Biochemist: The target is a PqqD family protein from Streptococcus, and the binder is a nanobody.

Target sequence: MKIFSKKHKLEIKKIENGAIVFDKSTGYYFQTNEIGVKILLMLSENMSEEEIAISLSKEFKEDLANIKEDILLFMNSLKESRIL

Starting nanobody: ELQLVESGGGLVQAGGSLTVSCAASGRPISDFFMGWSRQAPGKERELVAGITSGGSIYYADTVKGRFTISRDNAKNTLYLQMNSLKPEDTAMYYCAANDGGPMKIGKTYWGQGTQVTVSG

This is the structural model for those sequences.
Amino acid sequence: MKIFSKKHKLEIKKIENGAIVFDKSTGYYFQTNEIGVKILLMLSENMSEEEIAISLSKEFKEDLANIKEDILLFMNSLKESRIL
Amino acid sequence: ELQLVESGGGLVQAGGSLTVSCAASGRPISDFFMGWSRQAPGKERELVAGITSGGSIYYADTVKGRFTISRDNAKNTLYLQMNSLKPEDTAMYYCAANDGGPMKIGKTYWGQGTQVTVSG
């Protein structure tokens, strides 16, 4: 699966309980869980942080504030790693 | 600070076997998602195998059944056992480690690479 094709060639490799994400252009890779995979897919569809939070809050029937906090932390980590 | 040093590369005949190693120092490898990637001339990088901090293992389809990733926490070393080698496996093999978690990407540490050349 190809995500963020303009800056990075990310491949999502499914594993038990999550995924490994590999950047073919840099060789950088990381692990994430199923929620992280969903966030990455929604970002590839150009969804905003707010849209992602609403979607995940509905899907998992979780408090929007808690979901937004988790999403913000993940998004900041992507930016610090220069994936976004 | 984690430091990674690969070794064990070399020239091997098609059908042969080779083990490459990645010795780590500075921090225990049990804290990391670790793996092997490779790059042949003119090709994009390929993730070959990985082992997460939780012990889940990934293999690329191109190496499944032939390669085995393992780690020895006591020796602080990651291994890739390569059997039934093919000329297509010729590449520079890189060890890498990532100290992130499921929702935090973290920092990636790299080794210098070790060359594997499969002839015949």

What does the site look like?

Structural biologist: Every structure and binding change here comes from computational prediction, not experiment. The target's strands present Ile20, Phe22 and the stretch from Gly27 to Asn33, beside a helical surface bearing Phe74, Ser77 and Leu78. The nanobody meets them with its CDR loops and framework. Numbering is sequential along each chain, without an antibody scheme.

Biochemist: Would you label the nanobody's T52H variant a gain, a loss or neutral for binding?

Structural biologist: Neutral, as predicted. Thr52 in CDR2 rests against target Gln31. Histidine keeps that contact, adds a hydrogen bond to it and reaches target Ile15. Hydrogen bonds come and go elsewhere, perhaps offsetting this. The starting design remains the current lead.

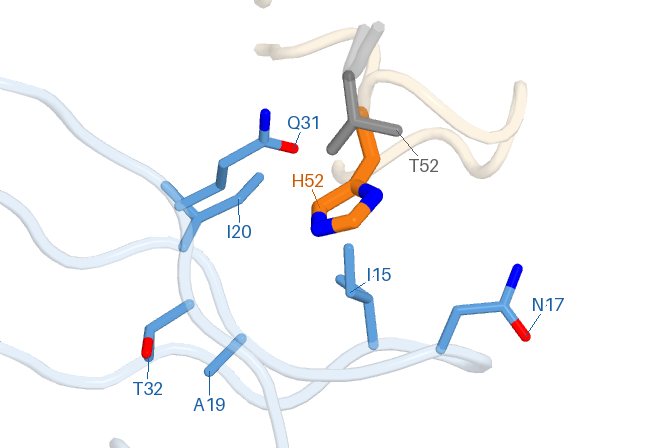
T52H, with the old side chain gray, the new one orange and target residues, including Ile15 and Gln31, blue. Each close-up shows one of several predicted models, with close polar atoms joined by dashes; only those that persist from model to model count as bonds in the text.

Biochemist: Is P102G likely to gain or lose affinity?

Structural biologist: Likely neither; predicted affinity holds. Pro102 in CDR3 touches target Asn33 and hydrogen-bonds through its backbone to Thr32. Glycine keeps that bond and forms a backbone bond with Asn33, so the main chain may matter more than the ring. Proline stays.

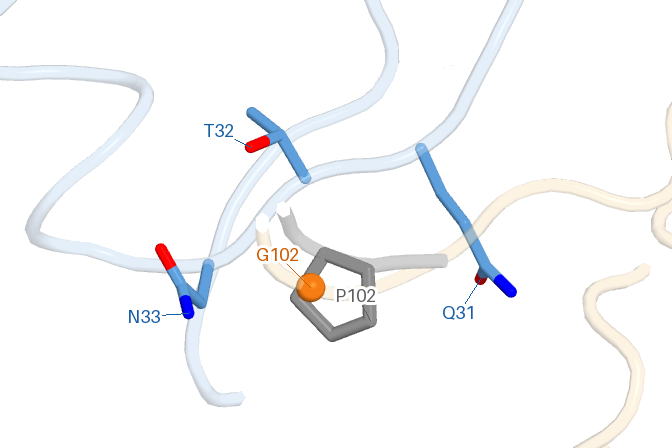
P102G beside target Gln31, Thr32 and Asn33.

Biochemist: Suppose F33L were present. Would the nanobody be a poorer binder?

Structural biologist: No, it is predicted to be a better one. At this CDR1 position, both phenylalanine and leucine contact target Ile20, Tyr29, Phe30 and Gln31, so the partners alone don't explain it. A smaller hydrophobic side chain may fit more comfortably. F33L joins the current lead.

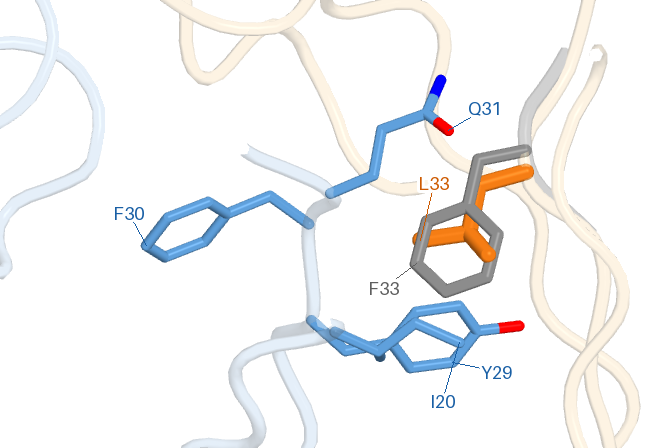
F33L among target Ile20, Tyr29, Phe30 and Gln31.

Biochemist: Gain, loss or neutral for I105P?

Structural biologist: Neutral for modelled binding. Ile105 in CDR3 lies against target Phe30, Ser77, Leu78, Ser81 and Ile83. Proline gives up Ser81, Ile83 and a backbone hydrogen bond to Ser77, but picks up Phe74. The trade appears even, and isoleucine is kept.

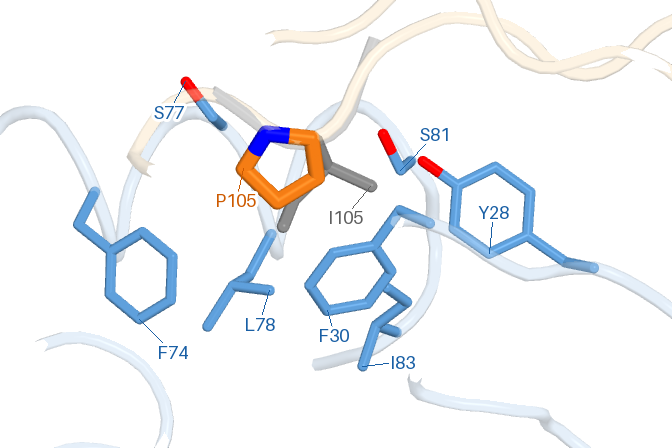
I105P with target Phe30, Phe74, Ser77 and Leu78.

Biochemist: Would you expect Y58F to raise or lower affinity?

Structural biologist: Lower it, by the prediction. Tyr58 in CDR2 leans on target Lys13, whereas phenylalanine meets Ile20 instead, and binder Thr52 loses touch with Ile20. Leaving Lys13 may be the cost, though no hydrogen bond from the tyrosine hydroxyl to the target accounts for it.

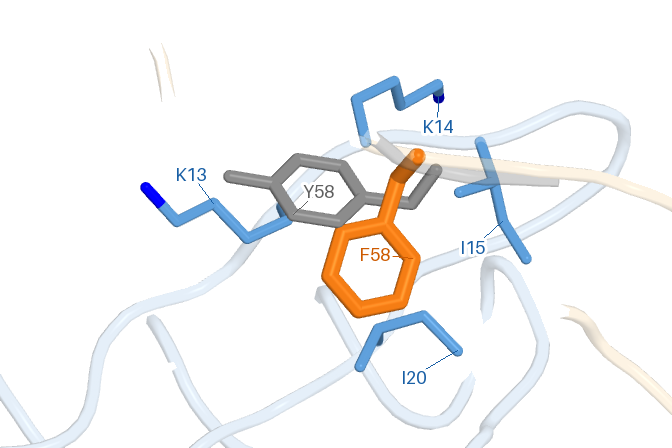
Y58F near target Lys13, Ile15 and Ile20.

Biochemist: With I105V, would binding be poorer?

Structural biologist: No, it is computed to be about as good as before. Valine preserves isoleucine's contacts, including target Phe30 and Leu78 and the backbone bond to Ser77. The extra carbon seems dispensable, but the current lead is unchanged.

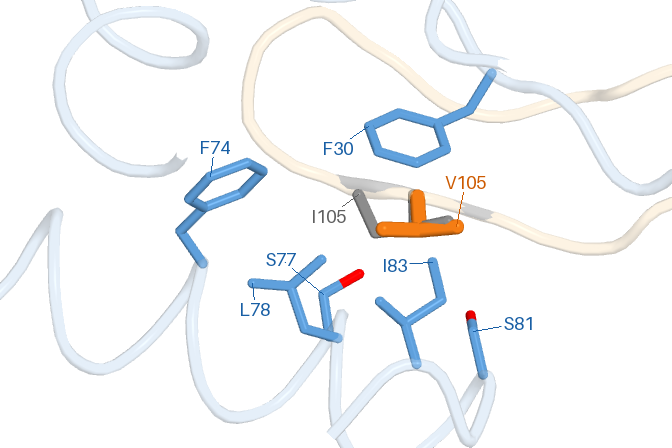
I105V against target Phe30, Ser77, Leu78, Ser81 and Ile83.

Biochemist: How would you label G50Y?

Structural biologist: A predicted loss. Gly50 in CDR2 only grazes target Ile20. Tyrosine settles against it, but binder Thr52 loses its own Ile20 contact, and binder Arg45 its hydrogen bond to the backbone of target Ser25. The ring may crowd its neighbours.

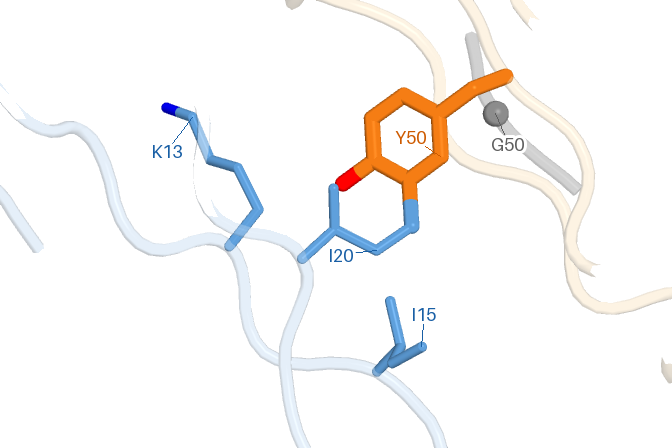
G50Y beside target Lys13, Ile15 and Ile20.

Biochemist: Is A96L likely to gain or lose affinity?

Structural biologist: It is predicted to gain. Ala96 in CDR3 touches target Tyr29 and makes a backbone hydrogen bond to it. Leucine drops that bond but spans both Tyr29 and Phe22, and binder Trp110 also reaches Phe22. It probably fills hydrophobic space by those rings. The current lead now carries F33L and A96L.

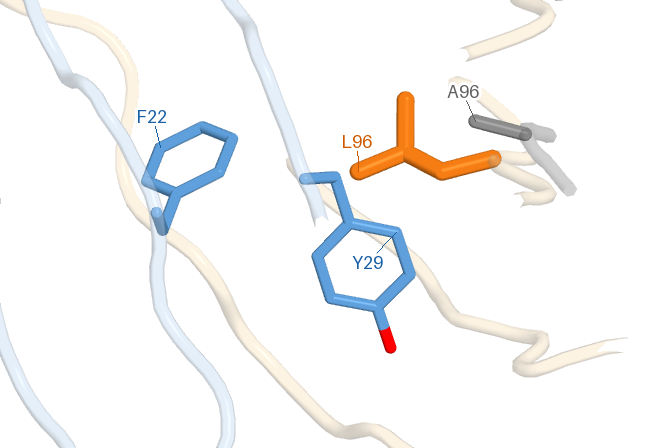
A96L with target Phe22 and Tyr29.

Biochemist: Suppose A97I were added next door. Would that make a poorer binder?

Structural biologist: Yes, a poorer one in the prediction. Ala97 hardly reaches target Tyr29, and isoleucine finds no stable target contact. Binder Thr52 parts from target Gln31, and binder Trp110 from target Phe22. The effect may be indirect, with added bulk shifting the base of CDR3.

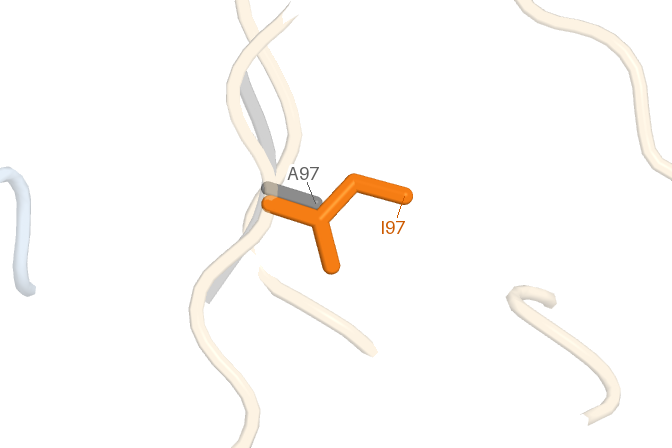
A97I, with no target residue close enough to be drawn.

Biochemist: Is T108A a gain, a loss or neutral?

Structural biologist: A computed loss. Thr108 in CDR3 sits against target Tyr28 and Tyr29 and hydrogen-bonds to the Tyr29 backbone. Alanine, lacking a hydroxyl, engages only Tyr28. New backbone bonds to Tyr28 apparently cannot replace the hold on Tyr29.

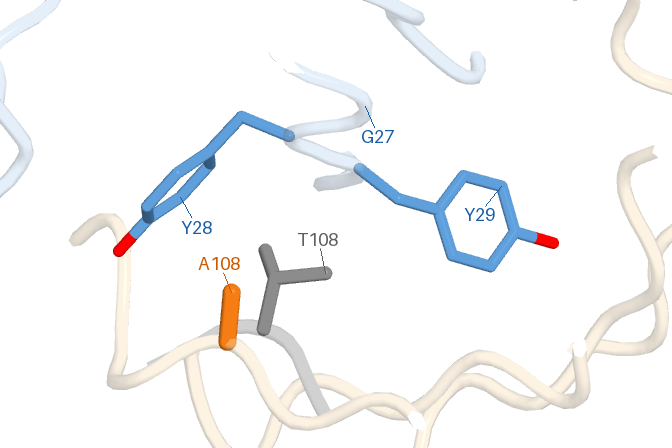
T108A alongside target Gly27, Tyr28 and Tyr29.

Biochemist: Which way is affinity likely to move with G35M?

Structural biologist: It is expected to fall. Gly35 in CDR1 just brushes target Tyr29. Methionine presses on that residue, but binder Leu33 and Met34 lose their contacts with it, and binder Glu44 ends up near the like charge of target Glu11. The long side chain seems to disturb the surrounding fit.

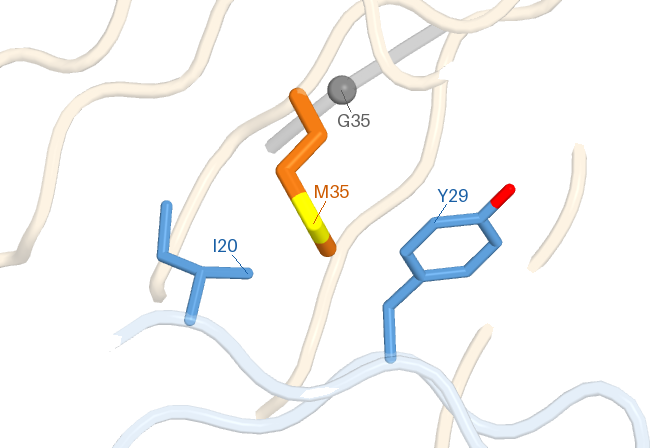
G35M near target Ile20 and Tyr29.

Biochemist: If S56T were present, would binding suffer?

Structural biologist: No, modelled binding is about the same. Ser56 in CDR2 skims target Ile15 and Glu16. Threonine, with its extra methyl, makes firmer contact with Ile15, while binder Thr52 leaves target Ile20. The mutation is not carried forward.

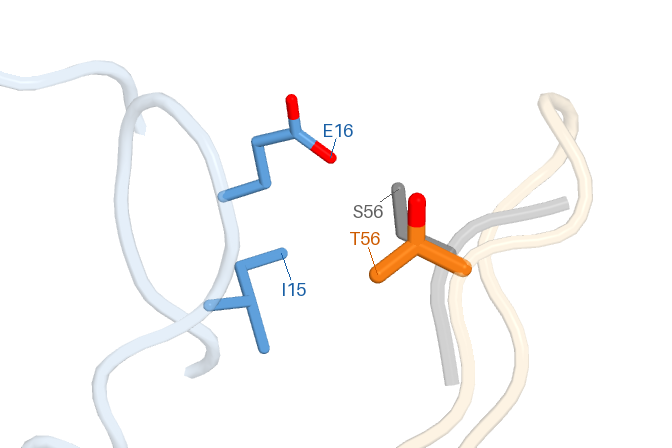
S56T beside target Ile15 and Glu16.

Biochemist: What label does N98Q get?

Structural biologist: A large predicted loss. Asn98 in CDR3 contacts target Tyr29 and Phe30 and hydrogen-bonds to the Tyr29 backbone. Glutamine still touches both, but that bond disappears, as does the one from binder Thr108. Hydrogen bonds need precise geometry, and the extra methylene probably misplaces the amide.

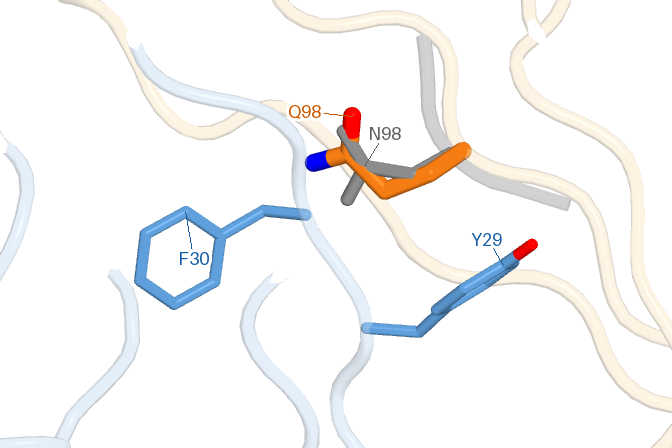
N98Q with target Tyr29 and Phe30.

Biochemist: Should L33Y gain or lose affinity?

Structural biologist: It is predicted to lose a great deal. Leu33 nestles among target Ile20, Tyr29, Phe30 and Gln31, but tyrosine retains only Gln31. Since phenylalanine reaches all of them in the starting design, the hydroxyl may be too bulky or too polar here.

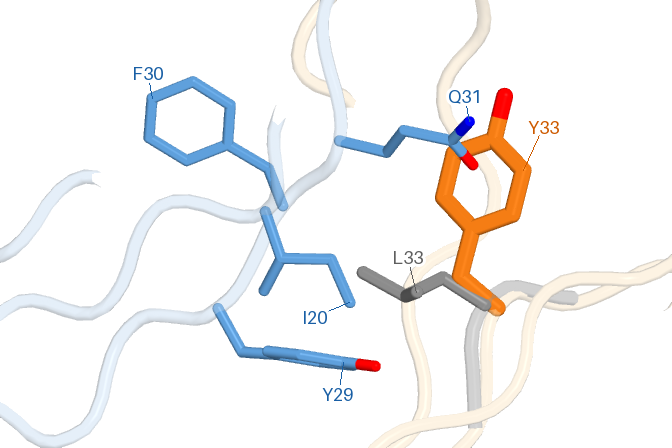
L33Y with target Ile20, Tyr29, Phe30 and Gln31.

Biochemist: Suppose the nanobody carried Y58T. Would it bind less well?

Structural biologist: No, it is expected to bind about as well. Threonine keeps tyrosine's contact with target Lys13 and adds Ile20. Lys13 also gains a backbone hydrogen bond from binder Tyr59 and a salt bridge with binder Asp61. Set beside Y58F, this suggests that engaging Lys13 matters more than having a ring. The current lead keeps Tyr58.

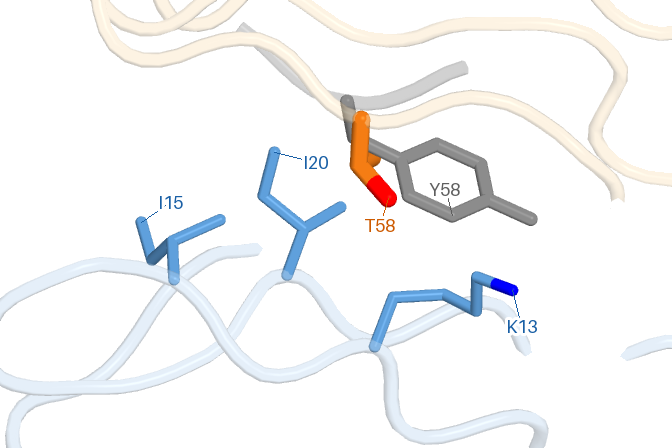
Y58T near target Lys13, Ile15 and Ile20.

Biochemist: And M103Y: gain, loss or neutral?

Structural biologist: A predicted gain. Met103 in CDR3 touches target Asn33 and Phe74. Tyrosine keeps both, hydrogen-bonds to Asn33 and extends to Ile35, Asp70 and Leu73 on the target's helices. A broad ring with a polar tip plausibly suits this mixed surface. M103Y joins F33L and A96L in the current lead.

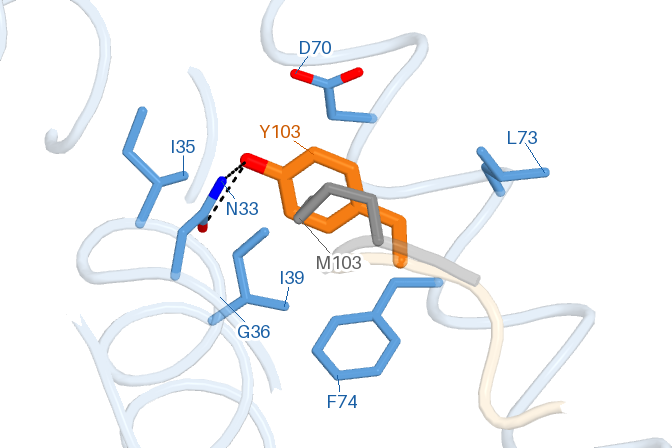
M103Y among target Asn33, Ile35, Asp70, Leu73 and Phe74.

Biochemist: Is L33S likely to gain or lose affinity?

Structural biologist: Computed affinity drops sharply. Serine keeps target Gln31 but gives up leucine's contacts with Ile20, Tyr29 and Phe30. It is probably too short and polar to cover that hydrophobic patch, so leucine stays.

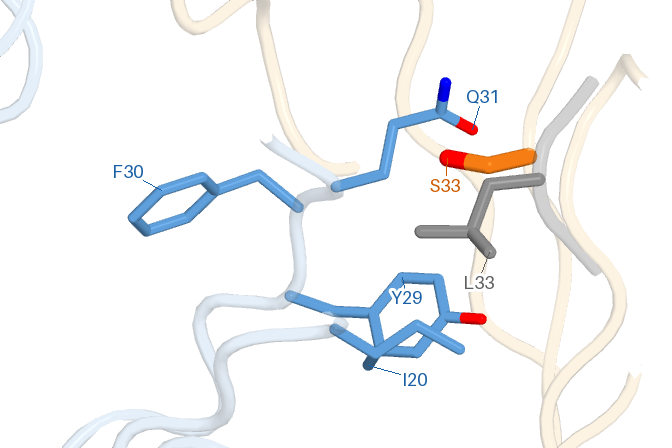
L33S with target Ile20, Tyr29, Phe30 and Gln31.

Biochemist: Which design ranks best overall?

Structural biologist: The one combining F33L, A96L and M103Y. It ranks far above the start, and its interface is predicted with confidence.

Final sequence: ELQLVESGGGLVQAGGSLTVSCAASGRPISDFLMGWSRQAPGKERELVAGITSGGSIYYADTVKGRFTISRDNAKNTLYLQMNSLKPEDTAMYYCLANDGGPYKIGKTYWGQGTQVTVSG

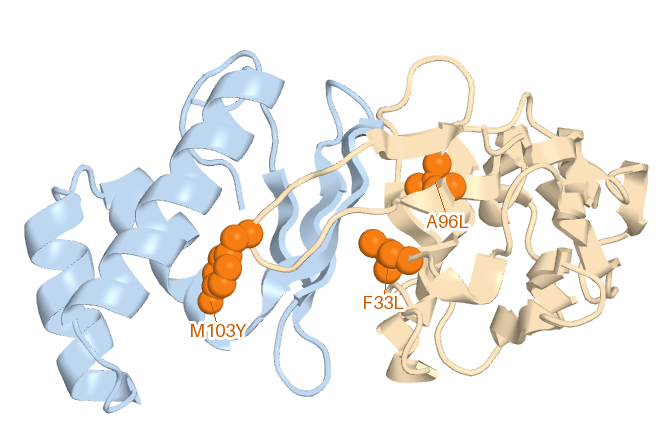
The final complex, with the target pale blue, the binder pale orange and the side chains that differ from the start as orange spheres.

Biochemist: So what does this target want from a binder?

Structural biologist: The predictions favor a close fit around target Tyr29. That means leucines at binder positions 33 and 96 for the hydrophobic strand surface, with Asn98 and Thr108 hydrogen-bonding to the Tyr29 backbone. Toward the helices, they favor tyrosine at 103 and accept isoleucine, valine or proline at 105. In the framework, Arg45 and Trp110 lie against target Phe22, and Glu44 pairs with target Lys9 and Lys24, though no variant tests those positions.

Binder positions 52, 56 and 102 tolerate the mutations tried, and 58 does better with tyrosine or threonine than with phenylalanine. The predictions disfavor added bulk at Gly35, Gly50 or Ala97 and alanine at 108, and above all glutamine at 98 and tyrosine or serine at 33.